The site addressed here on CyaY, an iron-sulfur cluster assembly protein from Pseudomonadota, poses a problem of solvation. The end of a helix, the acidic loop after it and the nearby C-terminal tail present carboxylates and exposed backbone among scattered hydrophobic side chains, and a binder must compensate these polar groups for the water it displaces. All structures and outcomes described here are model predictions, not experimental results.

Target sequence: MTDTEFQAVVDATLVQVEEYIESLVDTLDLDADSMRSGNVLTLDFEDKGKMILNSQVANHELWLAAKSGGFHYQYANGEWLETRSKTPFKTHFVELLRGQLGRDCPSF

Starting antibody Fv: VH: QVQLVQSGAEVKKPGSSVKVSCKASGYTFTSYQIHWVRQAPGQGLEWIGVIRVSRGKTAYNQKFKGRATITADKSTSTAYMELSSLRSEDTAVYYCARLNVILPENYVEVGVWGQGTLVTVSS VL: QIQLTQSPSSLSASVGDRVTITCSASSSVNNLYWYQQKPGKAPKAWIYKGSNLQSGVPSRFSGSGSGTDYTLTISSLQPEDFATYYCQQLYRGLLTFGGGTKVEIK

Folding the sequences together gives this model.
């Protein structure tokens, strides 16, 4: 995976996360702001805190900071896998989001 | 099963108020928005407003600001829409609705509409 | 506040006809929805994000467009398609409906 390919996959992933959060704000009882600056996507859930996505070009990793901790993902076979558990990012993100908000959320 | 059941039809005089109820069942009431939409006879759909139930946070169509009040009672899983200073042009079917949830990968959680409440304003 | 203008407001057509309905927004919208409504019934979600069919919607329906101009097309009108169609925009819980297009049997 080249740095260019990595950046493209990161950009696509951050767009997907933004669209997912916007869909929840549009239809569910959820207030959130998404703010993107370059590689950094900040999800601000007001009194429920923040989740922050970032990327590391040197390692080709996606990074997520959530209430429950910090997590790293590597891209393989068309998906991001959490580096320790090998859990797919989309599954793991929703699990972390549910914990962050203390409510159920639909699958990605 | 997910349902929204509305209160029955009402006949009102001009200048009075009406309060329509919308009882939710089959889902977590505090997890979704409730929208109110009306349709006058032979006319199109007109959005009135929305409530985010858990905090009671509302937004309204500008046309109805000052006359419409949307509330919710979490203990009974019931949303309400009150419209004051009624006029004959407020004669309509009033709907409550929980909208579809549509996700980036084309996943759809199906929304639901109440059966509608006819409010007739006549002298 | 975004306004949605549908055209035509009504049309008469025969079974088998190709029907096209337009929806114009006063400013650019990213997510446009279409609803079908039959008399005495609540509206049904029909097309989402401009071009995606809800589950169970027949393939003779299609949606297209972006920005300010969107269309709903029925390639070969069937008896069950006689209804009123609404476009709708949703942004952060704020709804706007178009005026509707009534499709009637000729």
């Amino acid at each position: 995976m080249t740095d260019t390919e990595f950046q493209a996959v990161v950009d696509a992933t951050l767009v997907q996360v933004e669209e997912y959060i916007e869909s929840l704000v549009d239809t569910l009882d959820l207030d959130a702001d998404s703010m993107r600056s370059g590689n950094v996507l900040t999800l601000d859930f007001e009194d429920k805190g923040k989740m922050i996505l970032n990327s590391q070009v040197a390692n080709h990793e996606l990074w997520l900071a959530a209430k429950s901790g910090g997590f790293h993902y590597q891209y393989a076979n068309g998906e991001w896998l959490e580096t320790r558990s090998k859990t797919p990012f989309k599954t793991h993100f929703v699990e972390l989001l549910r914990g962050q908000l203390g409510r159920d959320c639909p699958s990605f | 099963q997910v349902q929204l059941v509305q209160s029955g039809a009402e006949v009102k005089k001009p200048g009075s108020s009406v309060k329509v109820s919308c009882k939710a069942s089959g889902y977590t009431f505090t997890s979704y928005q409730i929208h109110w939409v009306r349709q006058a006879p032979g006319q199109g759909l007109e959005w009135i407003g929305v409530i985010r139930v858990s905090r009671g946070k509302t937004a309204y169509n500008q046309k109805f600001k000052g006359r419409a009040t949307i509330t919710a009672d979490k203990s009974t899983s019931t949303a309400y829409m009150e419209l004051s200073s009624l006029r004959s042009e407020d004669t309509a079917v009033y709907y409550c609705a929980r909208l579809n949830v549509i996700l980036p990968e084309n996943y759809v959680e199906v929304g639901v509409w109440g059966q509608g409440t006819l409010v007739t304003v006549s002298s | 506040q975004i306004q949605l203008t549908q055209s035509p407001s009504s049309l008469s057509a025969s079974v088998g006809d190709r029907v096209t309905i337009t929806c114009s927004a006063s400013s650019s919208v990213n997510n446009l929805y279409w609803y079908q409504q039959k008399p005495g019934k609540a509206p049904k979600a029909w097309i989402y994000k401009g071009s995606n069919l809800q589950s169970g919607v027949p393939s003779r329906f299609s949606g297209s467009g972006s920005g300010t101009d969107y269309t709903l097309t029925i390639s070969s009108l069937q008896p069950e398609d006689f209804a009123t169609y609404y476009c709708q925009q949703l942004y952060r819980g704020l709804l706007t409906f178009g005026g509707g297009t009534k499709v009637e049997i000729k």

Residues are numbered sequentially along each chain, not by an antibody scheme, and binder residues are marked heavy or light. Initially, heavy CDR1 and CDR2 meet the target's acidic loop, heavy CDR3 lies against the helix and tail, and light CDR3 reaches target Asp26 and Asp33. Each design is made from and compared with the baseline, the best design up to that point.

Introducing heavy Tyr32 to Lys with light Arg92 to Lys gives a large decline in predicted binding. In the baseline, the tyrosine rests on target Leu28, while the arginine pairs with target Asp33 and hydrogen-bonds to the backbone of target Ala32. The variant has no reliable modelled pose, and the effects of the substitutions cannot be separated.

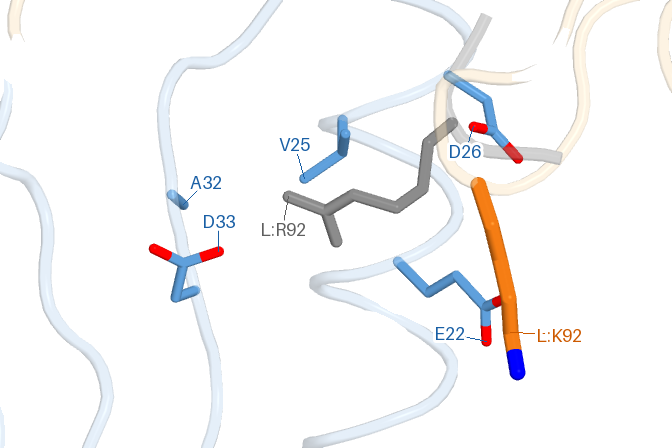
Light Arg92 to Lys is shown near target Asp26, Ala32 and Asp33, with the old side chain gray, the new one orange and target residues blue. Throughout, dashed lines are the polar contacts of just the one model drawn; the text goes by what most predictions agree on, which may be fewer bonds.

For light Leu90 to Phe, in CDR3, the computed verdict is much weaker binding. The leucine sits against target Asp26. A larger, rigid ring may not fit there, although the variant cannot be placed confidently enough to confirm this.

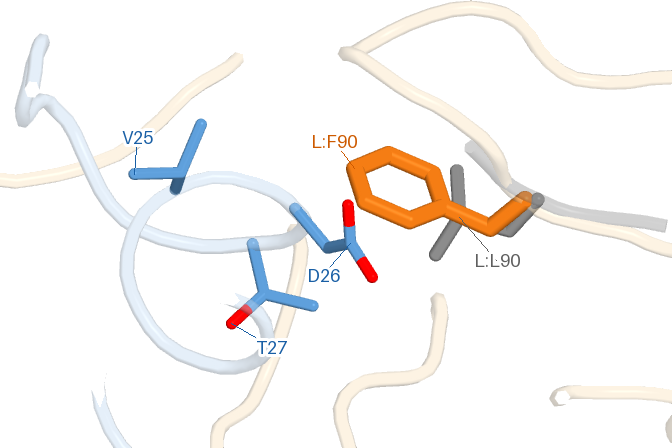
Light Leu90 to Phe is overlaid on the earlier pose, beside target Val25, Asp26 and Thr27.

With heavy Ser31 to Asp, in CDR1, predicted binding improves. The aspartate keeps the serine's main-chain hydrogen bonds to target Asp29 and Arg103, and adds packing and a salt bridge with that arginine. An acid probably suits this position because it faces a basic residue on an otherwise acidic surface. This design becomes the baseline.

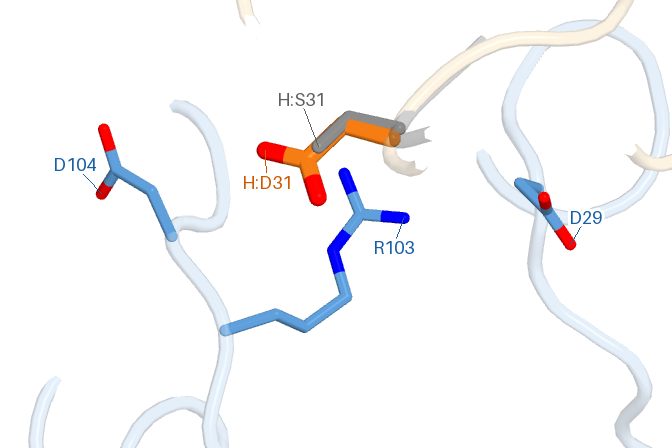
Heavy Ser31 to Asp is shown with target Asp29, Arg103 and Asp104.

Changing the adjacent heavy Tyr32 to Val produces a steep fall in expected binding. No dependable pose emerges, but a short, branched side chain plausibly cannot cover target Leu28 as the ring does.

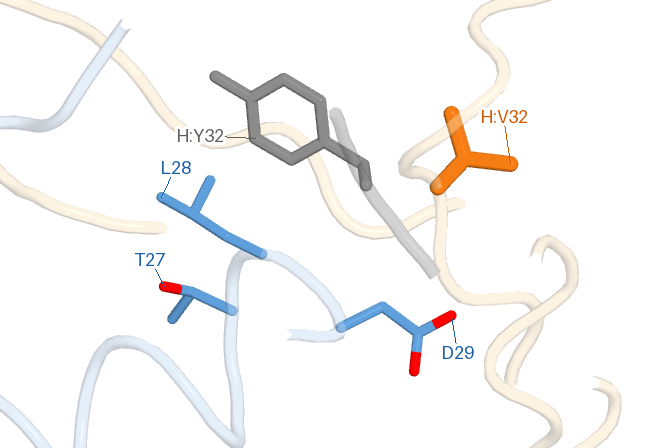
Heavy Tyr32 to Val is shown with target Thr27, Leu28 and Asp29.

The verdict on light Tyr91 to Trp, in CDR3, is essentially steady predicted binding. Either ring only grazes target Asp26, so the added aromatic surface appears to go unused. The tyrosine stays.

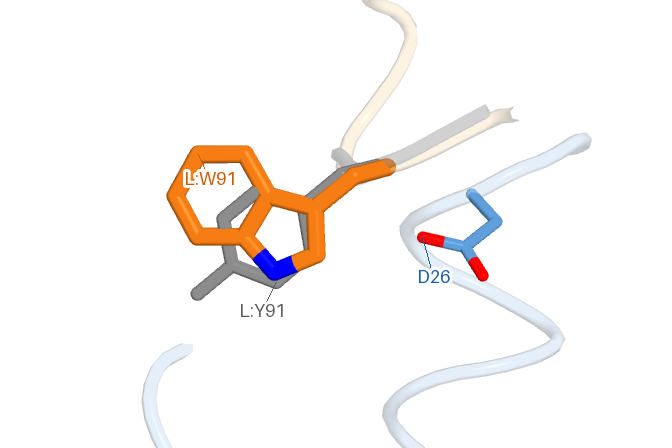
Light Tyr91 to Trp is shown beside target Asp26.

When heavy Gln33 to Leu accompanies heavy Ser54 to His, modelled binding deteriorates. Leucine still lies against target Thr27 and Leu28 but lacks the amide that bonds to the backbone of target Val25, Asp26 and Leu28. Histidine keeps the main-chain bond to target Asp29 and loses the one made by the serine hydroxyl. Either loss could outweigh a new bond from heavy Arg52 to the target Leu28 backbone.

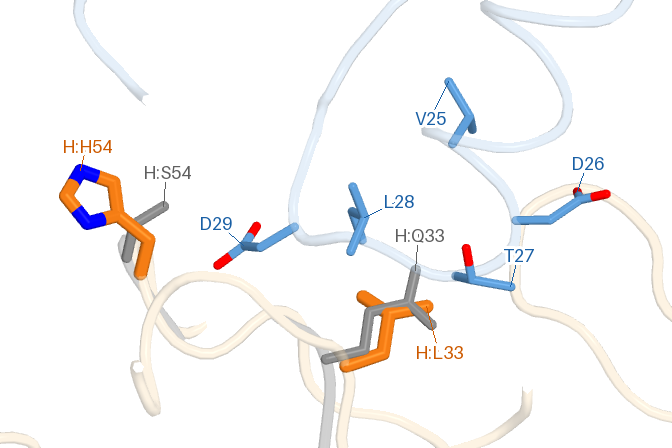
Heavy Gln33 to Leu and heavy Ser54 to His are shown with target Val25 through Asp29.

Introducing heavy Tyr32 to Leu brings a large decline in predicted binding. The tyrosine's contact with target Leu28 gives way to an uncertain pose. Since leucine fares like valine, hydrophobicity alone seems insufficient, and the tyrosine's flat ring, reach or hydroxyl may be needed.

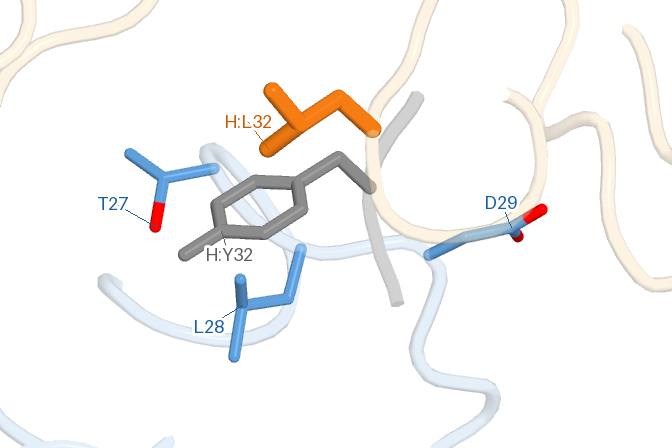
Heavy Tyr32 to Leu is shown with target Thr27, Leu28 and Asp29.

For heavy Tyr107 to Arg, in CDR3, the computed verdict is much stronger binding. The tyrosine has no persistent partner, whereas the arginine hydrogen-bonds to the backbone of target Ser107 and Phe108. Its long, positively charged side chain probably complements the oxygen atoms exposed at the target's C-terminus. Heavy Arg55 loses its salt bridge to target Glu46, but the substitution is carried forward.

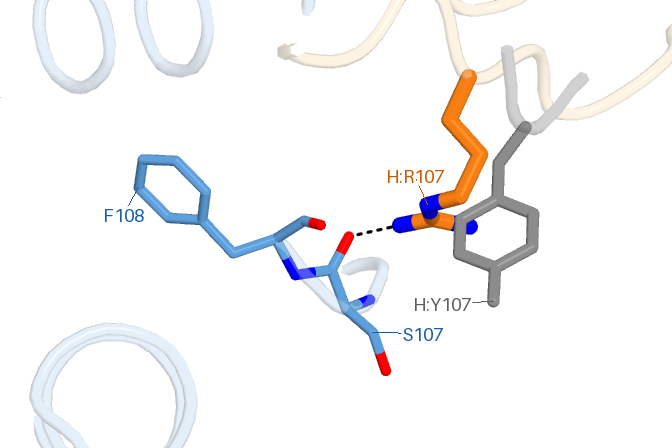
Heavy Tyr107 to Arg is shown with target Ser107 and Phe108.

With heavy Tyr32 to Leu and heavy Lys57 to Phe together, expected binding deteriorates sharply. The changes remove the ring on target Leu28 and the CDR2 lysine paired with target Asp31, and no trustworthy pose results. The leucine was already very unfavorable alone, so this says little about heavy position 57.

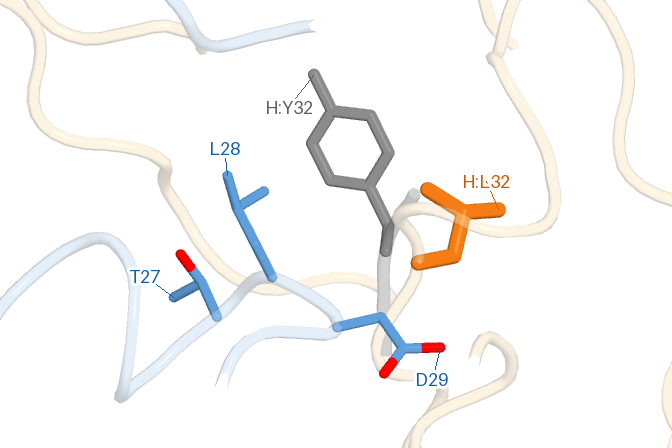
Heavy Tyr32 to Leu is overlaid on the earlier pose, near target Thr27, Leu28 and Asp29.

Changing heavy Arg107 to Ala yields a decline in predicted binding. A methyl group cannot replace the hydrogen bonds to target Ser107 and Phe108, and it makes no lasting contact. The arginine therefore seems to contribute something of its own, beyond the removal of tyrosine.

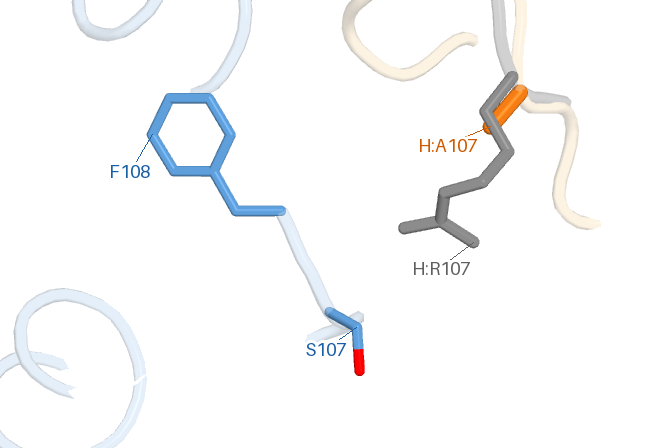
Heavy Arg107 to Ala is shown with target Ser107 and Phe108.

The verdict on heavy Gln33 to Ser, in CDR1, is greatly worsened binding in the model. Serine bonds to target Asp29 instead of holding the backbone from target Val25 to Leu28, and the pose moves. Heavy Arg52 and Ser54 find new partners, but heavy Asp31 loses target Asp29 and Arg103. Glutamine likely fixes the alignment at the helix end by combining reach, which serine lacks, with polarity, which leucine lacks.

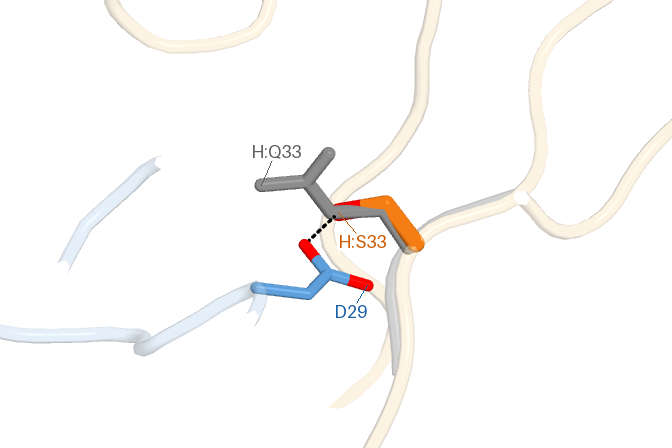
Heavy Gln33 to Ser is shown near target Asp29, with the old binder overlaid on the new pose.

When heavy Gln33 to Ser is paired with light Arg92 to Lys, predicted binding again deteriorates severely. Serine once more trades the helix end for target Asp29. Lysine retains the main-chain bond to target Asp26 but not the arginine's contacts with target Val25, Ala32 and Asp33. Charge alone thus does not reproduce those contacts, though their value is unclear because the serine is so costly by itself.

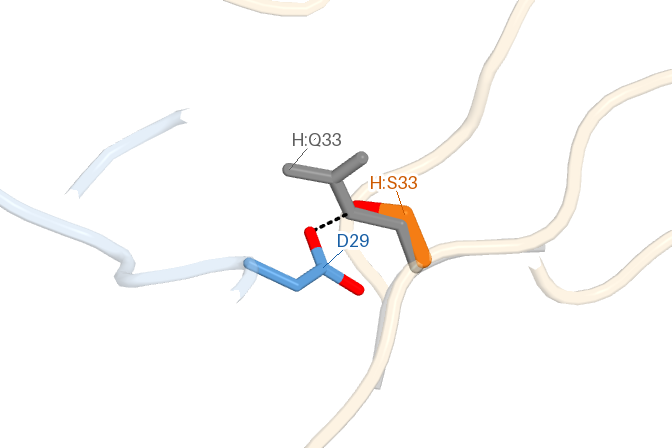
Heavy Gln33 to Ser in this paired design is shown near target Asp29, with the old binder overlaid on the new pose.

Introducing heavy Ser54 to Thr, in CDR2, gives no appreciable shift in computed binding. Threonine also carries a hydroxyl and preserves the hydrogen bonds to target Asp29. A new contact between heavy Glu109 and target Pro106 brings no evident benefit, and serine is retained.

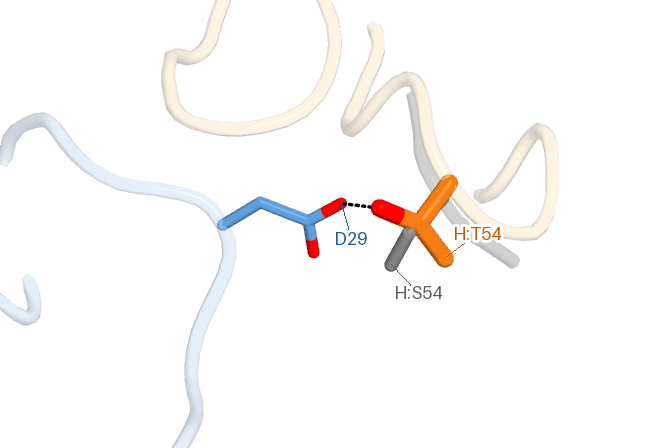
Heavy Ser54 to Thr is shown beside target Asp29.

For heavy Val53 to Pro with light Asn30 to Lys, the verdict is improved predicted binding. Proline, which has no backbone NH, exchanges the valine's hydrogen bond to target Asp29 for packing against that residue. In light CDR1, lysine forms a salt bridge with target Glu22, which the shorter, neutral asparagine scarcely reaches. Either change may be responsible, and both enter the baseline.

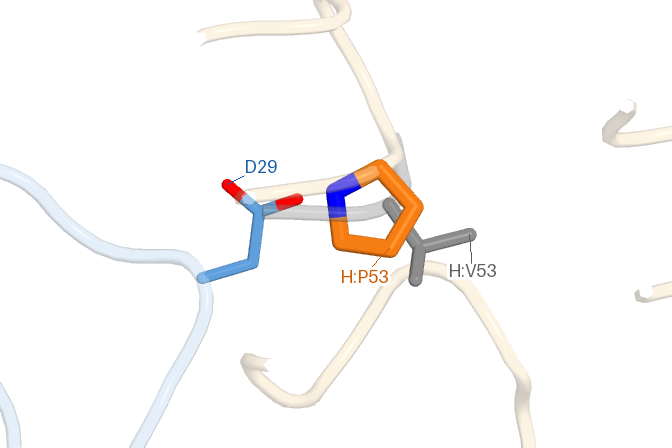
Heavy Val53 to Pro is shown beside target Asp29.

With the reversions heavy Asp31 to Ser and heavy Pro53 to Val, expected binding deteriorates greatly. Serine keeps the main-chain bonds but no longer presses against target Arg103, and valine makes only glancing contact with target Asp29. Heavy Arg55 also switches from target Asp47 to target Asp31. The result fits the earlier preference for aspartate but does not isolate the proline's share.

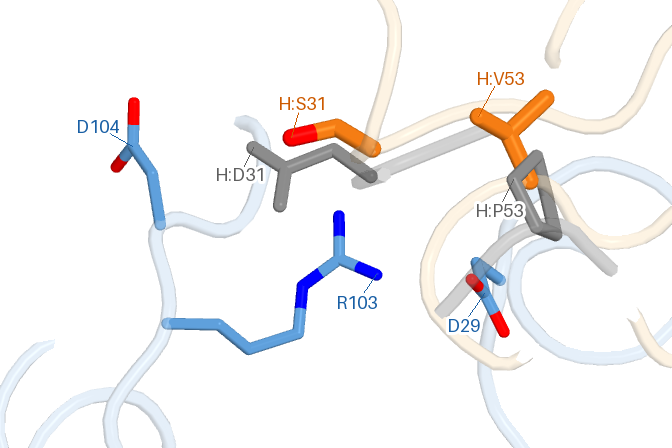
Heavy Asp31 to Ser and heavy Pro53 to Val are shown with target Asp29, Arg103 and Asp104.

Changing heavy Lys57 to Glu produces little shift in predicted binding. A salt bridge with target Asp31 becomes a close approach of like charges, and heavy Arg52 loses its bond to the target Val25 backbone. These contacts do not explain the tolerance. The baseline keeps lysine.

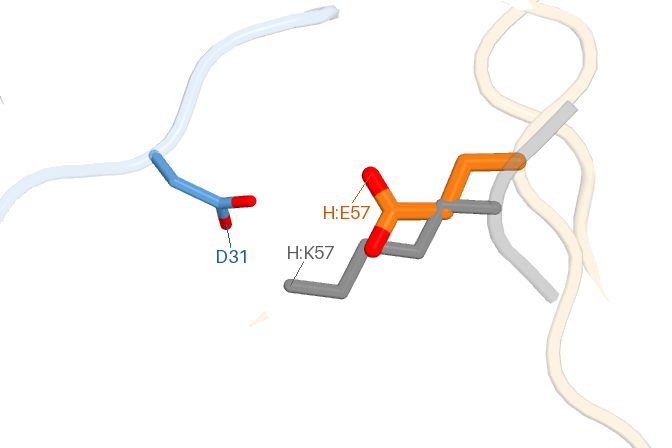
Heavy Lys57 to Glu is shown beside target Asp31.

The verdict on heavy Leu103 to Ile, in CDR3, is roughly steady modelled binding. Both isomers lie against target Tyr20 and Pro106, and isoleucine also reaches target Phe108. Heavy Pro104 and Glu105 gain contacts with target Glu19 and Gln16, respectively, while heavy Arg52 releases target Val25. This hydrophobic patch apparently accepts either shape, and leucine remains.

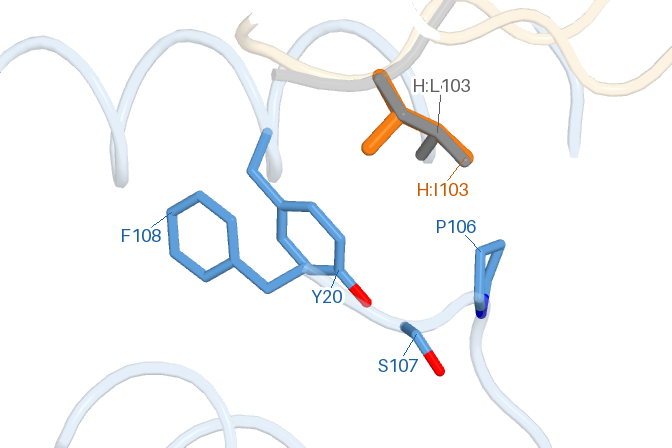
Heavy Leu103 to Ile is shown with target Tyr20, Pro106, Ser107 and Phe108.

With heavy Gln33 to His and light Leu90 to Arg, predicted binding deteriorates sharply. Histidine leaves the helix end for target Asp29 and Asp31. Arginine keeps the leucine's contact with target Asp26, bonds to the nearby backbone and forms salt bridges with target Asp26 and Asp29. The binder is displaced, however, and heavy Asp31 loses target Asp29 and Arg103. The new ion pairs seem not to repay this disruption, which cannot be assigned to either substitution alone.

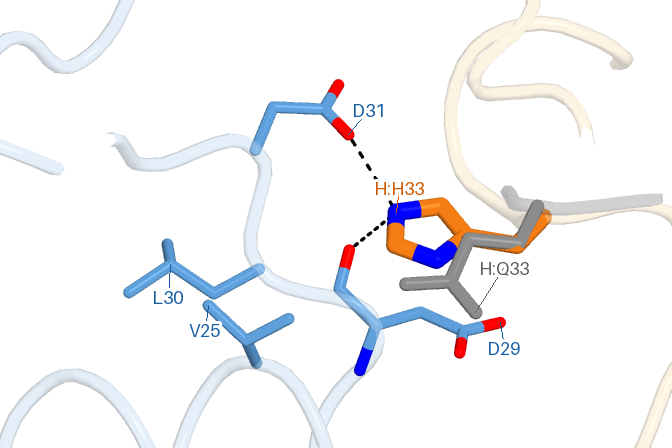
Heavy Gln33 to His is shown with target Val25, Asp29, Leu30 and Asp31, with the old binder overlaid on the new pose.

The best design overall carries heavy Ser31 to Asp, heavy Val53 to Pro, heavy Tyr107 to Arg and light Asn30 to Lys. Its interface is modelled with confidence, and its predicted binding is far better than that of the start.

Final sequence: VH: QVQLVQSGAEVKKPGSSVKVSCKASGYTFTDYQIHWVRQAPGQGLEWIGVIRPSRGKTAYNQKFKGRATITADKSTSTAYMELSSLRSEDTAVYYCARLNVILPENRVEVGVWGQGTLVTVSS VL: QIQLTQSPSSLSASVGDRVTITCSASSSVKNLYWYQQKPGKAPKAWIYKGSNLQSGVPSRFSGSGSGTDYTLTISSLQPEDFATYYCQQLYRGLLTFGGGTKVEIK

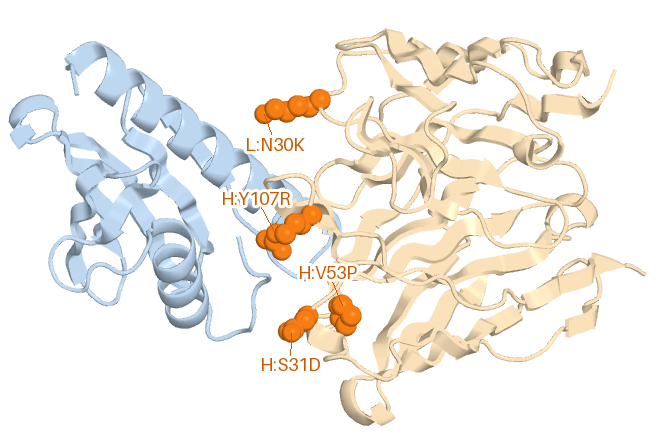
The final complex is shown with the target pale blue, the binder pale orange and side chains that differ from the start as orange spheres.

The predictions favor a binder anchored where the target helix runs into the acidic loop, with glutamine at heavy 33 bonding to exposed backbone, tyrosine at heavy 32 covering target Leu28 and leucine at light 90 against target Asp26. Around this core, they favor aspartate at heavy 31 beside target Arg103 and arginine at heavy 107 at the target's C-terminus. Proline at heavy 53 and lysine at light 30 are supported as a pair, and arginine at light 92 is prudent to keep, although it is never varied alone. Serine or threonine serves at heavy 54, leucine or isoleucine at heavy 103, and either charge at heavy 57. The predictions argue against aliphatic replacements for heavy Tyr32, an aromatic ring at light 90, and giving up the backbone bonds of heavy Gln33, even when new salt bridges form elsewhere.